Client: The target is a DUF1657 domain-containing protein from Bacillales, possibly a single domain of it: MLKNIDPEKFALAVISSVSTNGDSPETIAKEKLKLYVAAFEEAVNYNKTVIAENKGQALKEFYGSK

The starting design is an 84-residue minibinder: NRLIDDLKRRGKRAIEKIFAGNDDVQDIAKKAIDEITGAKDEKEAEAIARKAAEETKADEGTADAVLEVLLIYIKRLRKVIDDQ

A model of the two together, with the target as the first chain:
């Protein structure tokens, strides 16, 4: 059974673990923001898959009560 | 009522499985199951479900799933009540 993850915690971990190159603090911040948004959306999409899969199993357990 | 108690227990178990890893959502949805079971009619039950989904502070997809699961519970609860 898969577990939902926290998209904010995941995205923060990703941007903290990946080096970002840039000519200025503004460029570095922009690249980190892009990565944060992408990682956050990946976690959200993962959770959609987890919910769909876990819902299928939960509804299977309800099937026998009909 | 044994049938209603059993339905409530199974609804809470389904919530625990669907939202595994998200304790805050599980707590919101389980509380909603209790409130829905005590609701006077379907309109009140649906209002409780929508409020619970709004209280979910996760992403919109998770909130939509909470609403869907609670609406399924309401339908099954109403069938049990109507069959008695």
């Amino acid at each position: 059974m898969l577990k939902n993850i926290d998209p904010e915690k995941f995205a923060l971990a990703v941007i903290s673990s990946v080096s970002t190159n840039g000519d200025s603090p503004e460029t570095i911040a922009k690249e980190k923001l892009k990565l944060y948004v992408a990682a956050f959306e990946e976690a959200v999409n993962y959770n959609k898959t987890v919910i769909a899969e876990n819902k299928g199993q939960a509804l299977k357990e309800f099937y026998g009560s009909k | 009522n044994r049938l209603i108690d059993d339905l409530k227990r199974r609804g809470k178990r389904a919530i625990e499985k669907i939202f595994a890893g998200n304790d805050d959502v599980q707590d919101i949805a389980k509380k909603a199951i209790d409130e829905i079971t005590g609701a006077k009619d379907e309109k009140e039950a649906e209002a409780i479900a929508r409020k619970a989904a709004e209280e979910t502070k996760a992403d919109e997809g998770t909130a939509d799933a909470v609403l869907e699961v609670l609406l399924i519970y309401i339908k099954r609860l109403r069938k049990v009540i109507d069959d008695q």

How does it sit on the target?

Consultant: Every structure and outcome here reflects a computed view of the interface, with no laboratory measurement behind it. On binder helix 1, R10 and A14 lie against target F62, K17 forms a salt bridge with target E61, I18 meets target K55 and A58, and F19 rests on target I51. In the following loop, A20 makes a backbone-to-backbone hydrogen bond with target N4. Binder D59, in another loop, touches target V44, while helix 4 brings T62, E68 and R76 to target I51, K55 and F62, respectively.

Client: The first step is R10P/K17R/E68I. Binder R10 touches target F62 and hydrogen-bonds to S65, while K17 and E68 form salt bridges with target E61 and K55. What is the expected affinity change?

Consultant: A large decrease, with no reliable placement of the binder. Proline may disrupt helix 1, and isoleucine cannot pair with a lysine's charge, but the replacements cannot be judged separately.

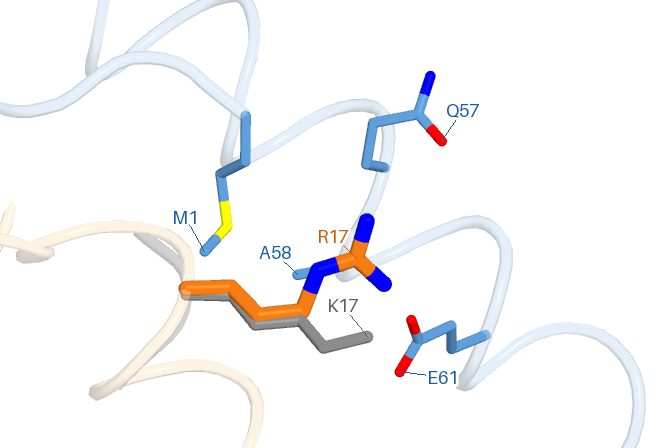
K17R laid onto the earlier design's pose, with the old side chain gray, the new one orange, and target M1, Q57, A58 and E61 blue. Only one of the repeated predictions is pictured each time, with dashes for its possible hydrogen bonds; a bond that most other predictions lack is treated as absent in the text.

Client: R13N replaces a helix 1 arginine that has no consistent target contact. How does it stack up against the parent sequence?

Consultant: Roughly level in predicted binding. Asparagine finds no lasting partner either, which probably explains the indifference. The starting design remains the parent sequence.

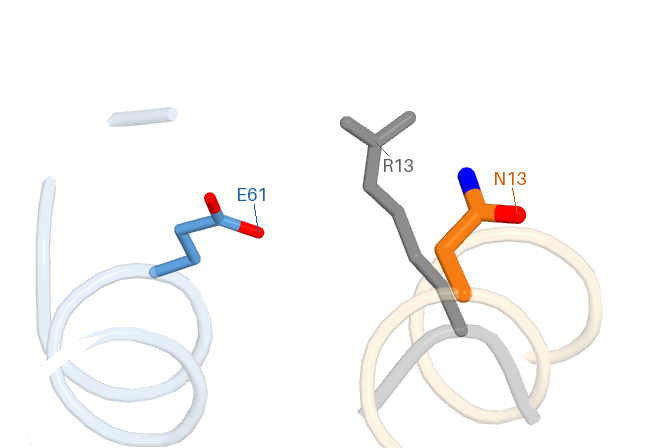
Binder R13N, shown with target E61.

Client: G61S changes a helix 4 glycine, also without a regular contact. Would it be worth keeping?

Consultant: Yes, predicted binding improves. Serine rests against target K48, apparently supplying a little contact surface where glycine has no side chain. G61S joins the parent sequence.

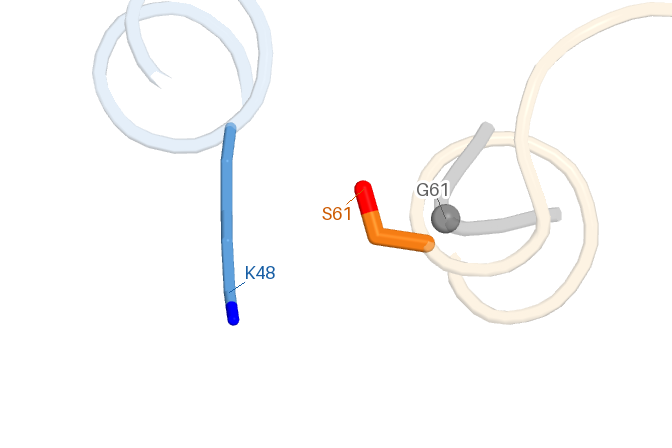
Binder G61S, shown with target K48.

Client: Next is G11Y/I18Y/F19E, on helix 1. G11 grazes target Y63, I18 meets target K55 and A58, and F19 covers target I51. Does this variant retain less affinity?

Consultant: Yes, far less is predicted, and no dependable pose emerges. The tyrosines may crowd the interface, and glutamate is a poor chemical match for the hydrocarbon side chain of target I51.

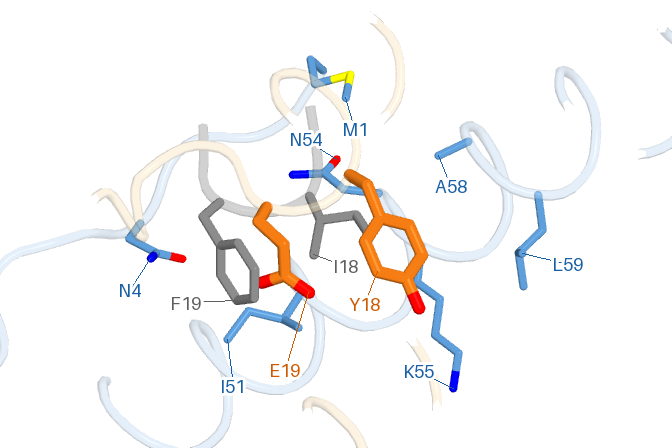
Binder I18Y/F19E among target M1, N4, I51, N54, K55, A58 and L59.

Client: G21W/D59I alters two loops, where G21 brushes target K3 and N4 and D59 touches target V44. Is binding increased, decreased or unchanged?

Consultant: Sharply decreased in the prediction, leaving the binder's position uncertain. The loop may need glycine's small size or backbone freedom, though D59I could also contribute.

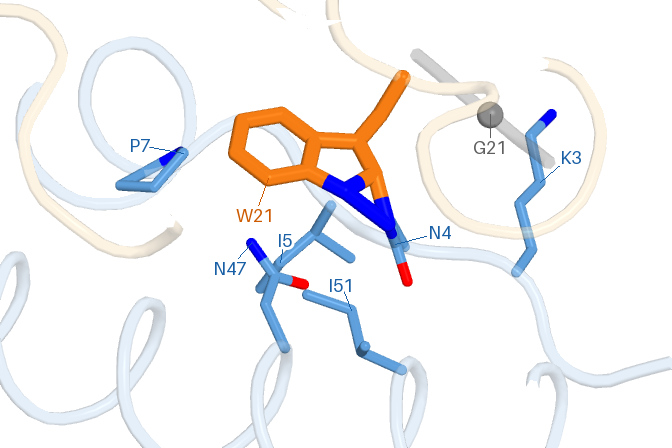
Binder G21W with target K3, N4, I5, P7, N47 and I51.

Client: What affinity change is expected from G21Y alone, at that same glycine beside target K3 and N4?

Consultant: A large decrease, again without a trustworthy pose. This isolates position 21, and suggests that a bulky ring disturbs the loop's backbone pairing with target N4.

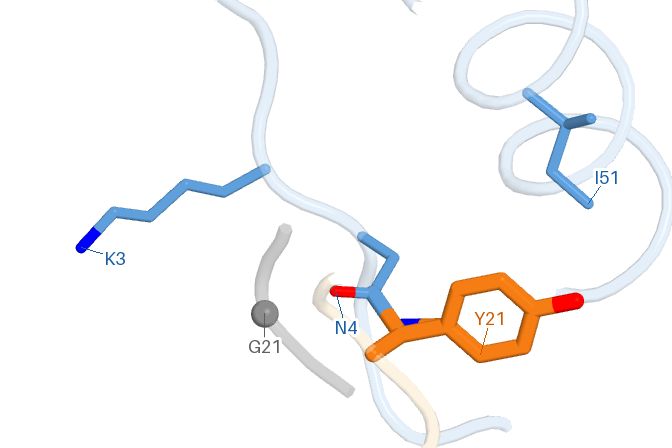
Binder G21Y with target K3, N4 and I51.

Client: F19L replaces the ring lying on target I51. How does it compare with the parent sequence?

Consultant: It falls behind in modelled binding. Leucine loses the contact with target I51 and only skims N4. Being hydrophobic seems insufficient here without phenylalanine's reach and flat shape.

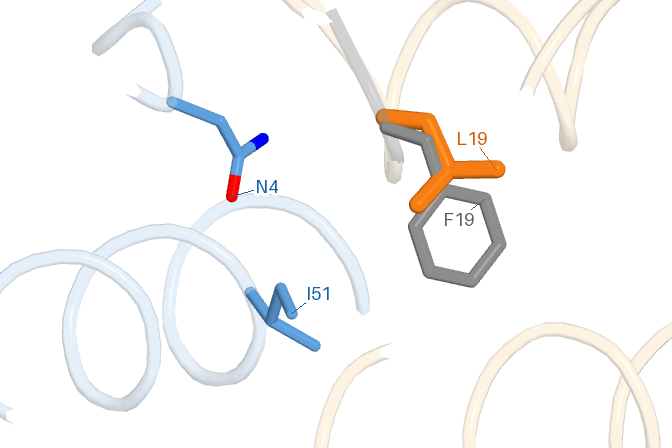
Binder F19L with target N4 and I51.

Client: In G11A/I18D, the glycine lies just within reach of target Y63, and the isoleucine sits against target K55 and A58. Is the pair worth adopting?

Consultant: No, predicted binding declines steeply, and no clear bound arrangement remains. Aspartate might seem to suit a nearby lysine, but partly burying its charge could cost more than it gains. G11A's share is unknown.

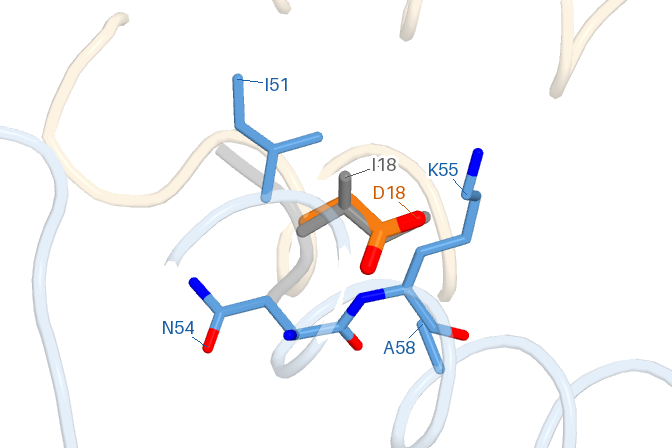
Binder I18D with target I51, N54, K55 and A58.

Client: G11D/E68Q changes the same glycine near target Y63 and the glutamate paired with target K55. Does it hold less affinity?

Consultant: Yes, much less by computation, with the pose unresolved. Neutral glutamine cannot keep the salt bridge, and aspartate adds charge and bulk to helix 1. Either could be responsible.

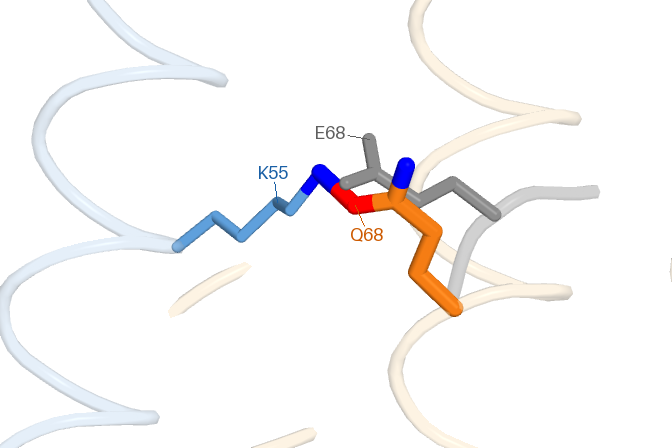
Binder E68Q with target K55.

Client: K17V replaces a lysine that touches target M1, pairs with E61 and bonds through its backbone to N54. How would you classify the effect?

Consultant: Predicted binding is essentially unchanged. Valine keeps the backbone bond and contacts target M1, N54 and A58, while binder A20 gains contact with target M1. That packing may offset the lost salt bridge. The parent sequence keeps K17.

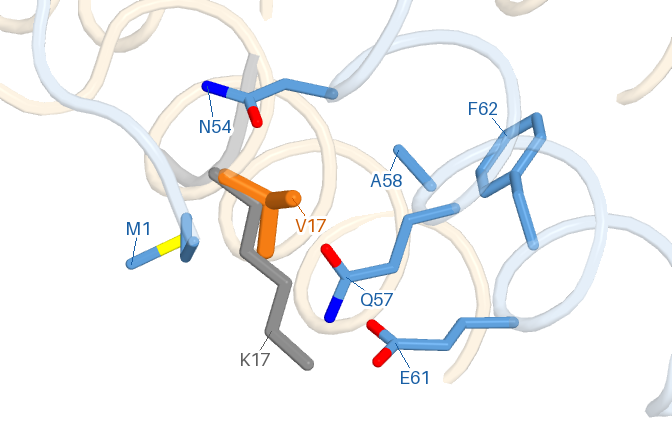
Binder K17V with target M1, N54, Q57, A58, E61 and F62.

Client: Now R10F/I18T. R10 lies on target F62 and bonds to its backbone; I18 contacts target K55 and A58, with a backbone bond to N4. What is the expected affinity change?

Consultant: An increase, so both enter the parent sequence. F10 lies on target F62, and T18 keeps only target K55. Binder K17, A20 and V69 gain contacts with target Q57, M1 and K55, respectively, while S61 leaves target K48. Aromatic packing or a smaller residue at 18 may let the binder settle differently, but neither is isolated.

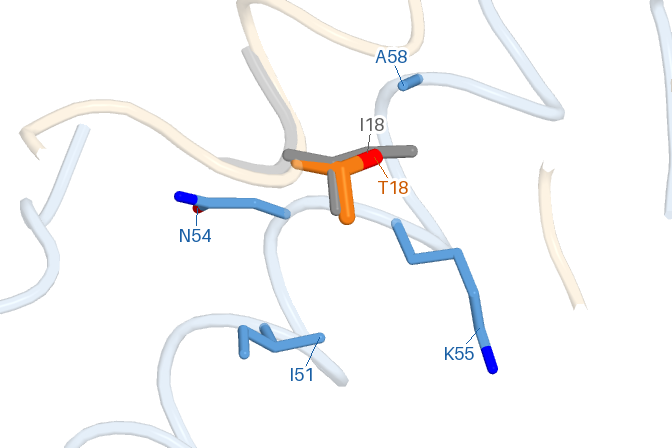
Binder I18T with target I51, N54, K55 and A58.

Client: F19W/A65G changes two neighbours of target I51: F19 rests on it, and A65 on helix 4 grazes it. How does this stack up?

Consultant: Far behind the parent sequence in predicted binding, with no convincing pose. Tryptophan may be too large for the site, and glycine may loosen helix 4.

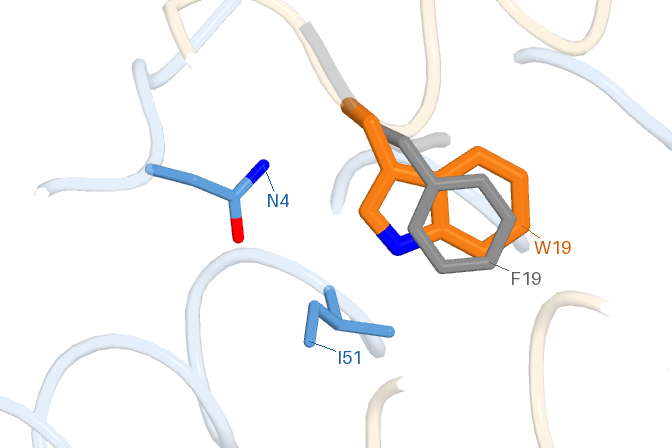
Binder F19W with target N4 and I51.

Client: Consider A14M/K17T/T62W. A14 lightly meets target A58 and F62, K17 contacts target M1, N54, Q57, A58 and E61, and T62 touches target I51. Worth keeping?

Consultant: No, computed binding drops heavily, and the binder cannot be placed with confidence. Tryptophan could crowd target I51, and threonine gives up a salt bridge, but these remain guesses about a triple replacement.

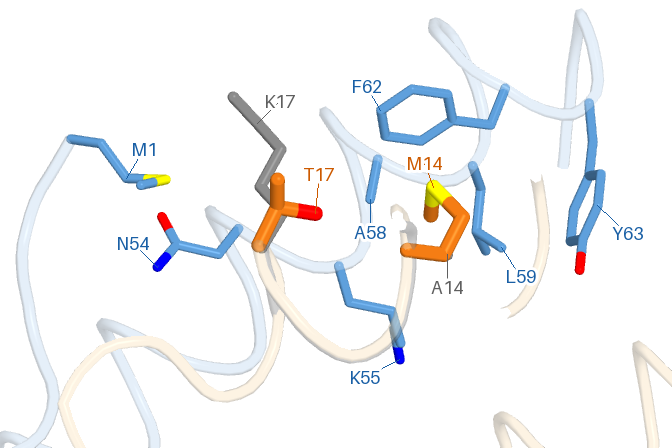
Binder A14M/K17T laid onto the earlier design's pose, with target M1, N54, K55, A58, L59, F62 and Y63.

Client: I72A shortens a helix 4 residue lying against target L59 and Y63. Does it retain less affinity?

Consultant: Yes, far less is expected. Alanine still touches target Y63 but loses L59. Other contacts shift, with binder L7 moving from target Y63 to F62, for example. The likeliest cost is the missing hydrophobic cover over target L59.

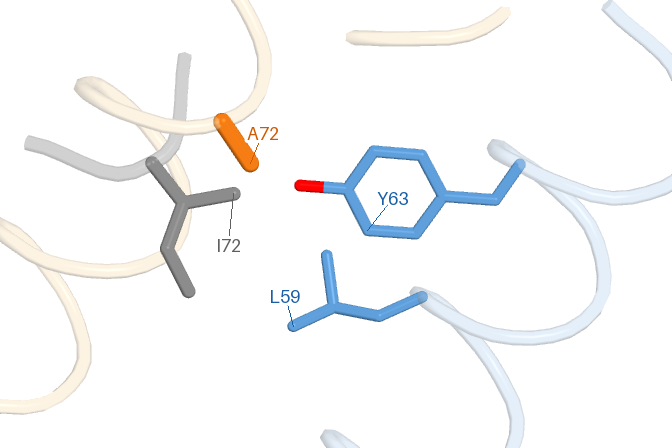
Binder I72A with target L59 and Y63.

Client: E68W replaces the glutamate that lies along target K55 and pairs with its charge. Is binding increased, decreased or unchanged?

Consultant: Greatly decreased, as modelled, with no reliable pose. Losing the salt bridge would fit the earlier variants containing E68I and E68Q too, although tryptophan's bulk may add its own penalty.

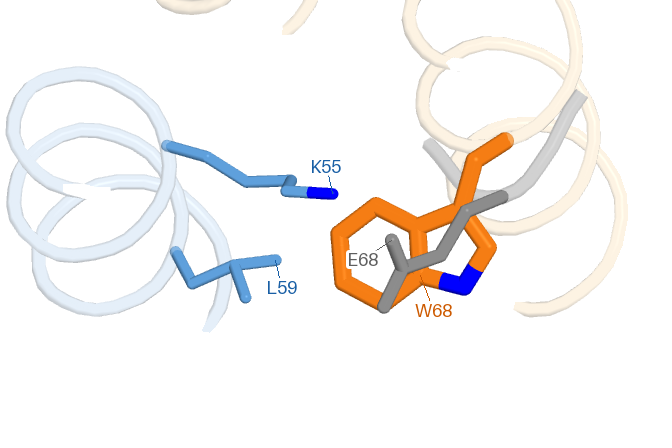
Binder E68W with target K55 and L59.

Client: F19G removes the side chain resting on target I51. What change in affinity is expected?

Consultant: A large decrease, and the bound position becomes uncertain. Glycine offers no hydrophobic cover and may also fray the end of helix 1.

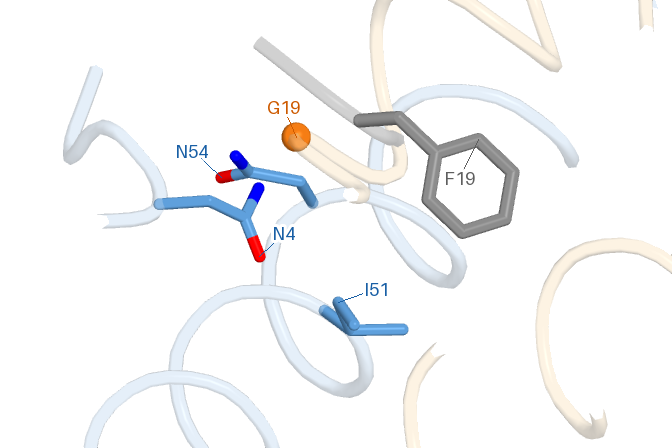
Binder F19G laid onto the earlier design's pose, with target N4, I51 and N54.

Client: A14L/F19Y enlarges the alanine skimming target A58 and F62 and adds a hydroxyl to the ring on target I51. Where does it stand against the parent sequence?

Consultant: Far behind on predicted binding. Yet L14 contacts target A58 and L59, and Y19 stays on target I51, so the local contacts do not explain it. Binder L7 and R76 lose their hold on target Y63, perhaps reflecting an unfavorable shift.

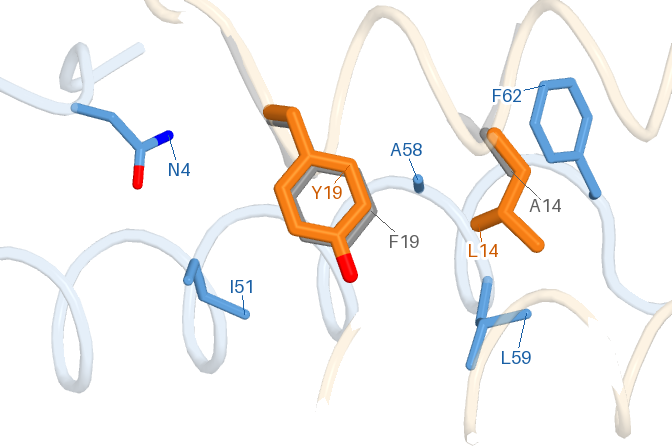
Binder A14L/F19Y with target N4, I51, A58, L59 and F62.

Client: In K8R/F10R/K17L, K8 has no regular target partner, F10 lies on target F62, and K17's contacts include target M1 and E61. Would this step be worth adopting?

Consultant: No, modelled binding declines greatly. R8 stays unengaged, R10 only brushes target E61 and F62, and L17 meets target K55 and L59 instead. Binder R76 also loses its bond to the backbone of target Y63. The changed partners suggest that helix 1 slips out of place.

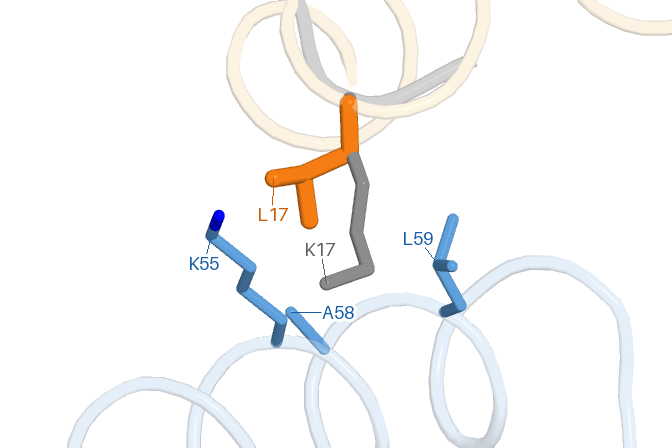
K17L, with the old binder laid onto the new pose, beside target K55, A58 and L59.

Client: Take F10R/A14L/A20N. F10 rests on target F62, A14 grazes target A58 and F62, and A20 touches target M1 and bonds through its backbone to N4. Does this retain less affinity?

Consultant: No, it is predicted to hold more, and becomes the parent sequence. R10 contacts target F62 and bonds to its backbone, while L14 fits against target A58, L59 and F62. N20 keeps alanine's contacts and adds hydrogen bonds to the backbone of target M1 and L2. Binder L7, Y73 and R76 also close around target F62. Fuller packing and the amide's bonds plausibly help, but no replacement earns sole credit, and F10R and A14L each appear in a much poorer variant too.

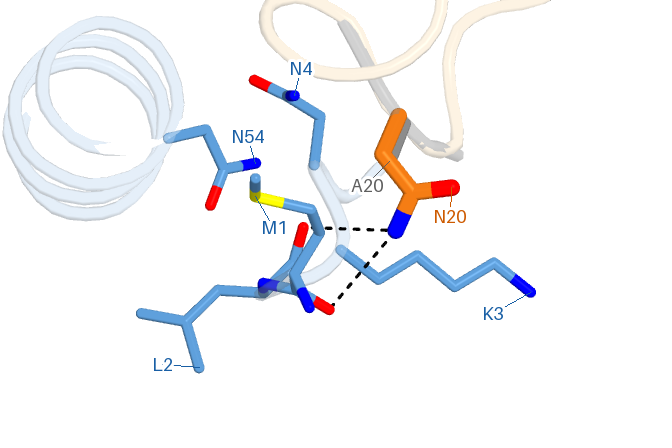
Binder A20N with target M1, L2, K3, N4 and N54.

Client: Which design is best overall?

Consultant: That one, carrying A14L/I18T/A20N/G61S, with position 10 back to arginine. Its interface is confidently modelled, and its predicted binding is far better than the starting design's.

Its sequence is: NRLIDDLKRRGKRLIEKTFNGNDDVQDIAKKAIDEITGAKDEKEAEAIARKAAEETKADESTADAVLEVLLIYIKRLRKVIDDQ

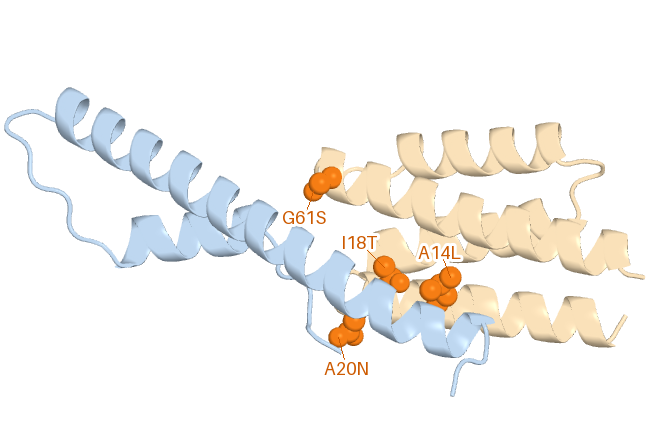
The whole final complex, with the target pale blue, the binder pale orange and side chains that differ from the start as orange spheres.

Client: What does this target want from a binder?

Consultant: The predictions favor well-fitted hydrophobic cover along target I51, A58, L59 and F62. The clearest cases are binder F19 on target I51 and binder I72 on target L59, alongside an acidic E68 to meet target K55.

In combination, they also favor leucine at binder position 14, compact threonine at 18 and asparagine at 20, whose amide can bond to the target's N-terminal backbone. Arginine or phenylalanine at 10 can lie on target F62, and position 17 tolerates valine. Serine at 61 helps when introduced, although its contact does not persist.

The predictions disfavor shrinking binder F19 or I72, or putting a bulky ring at 21 or 68. Combinations that otherwise alter F19 or E68, replace G11, or put tyrosine or aspartate at 18 also fare badly, though the individual causes there remain uncertain.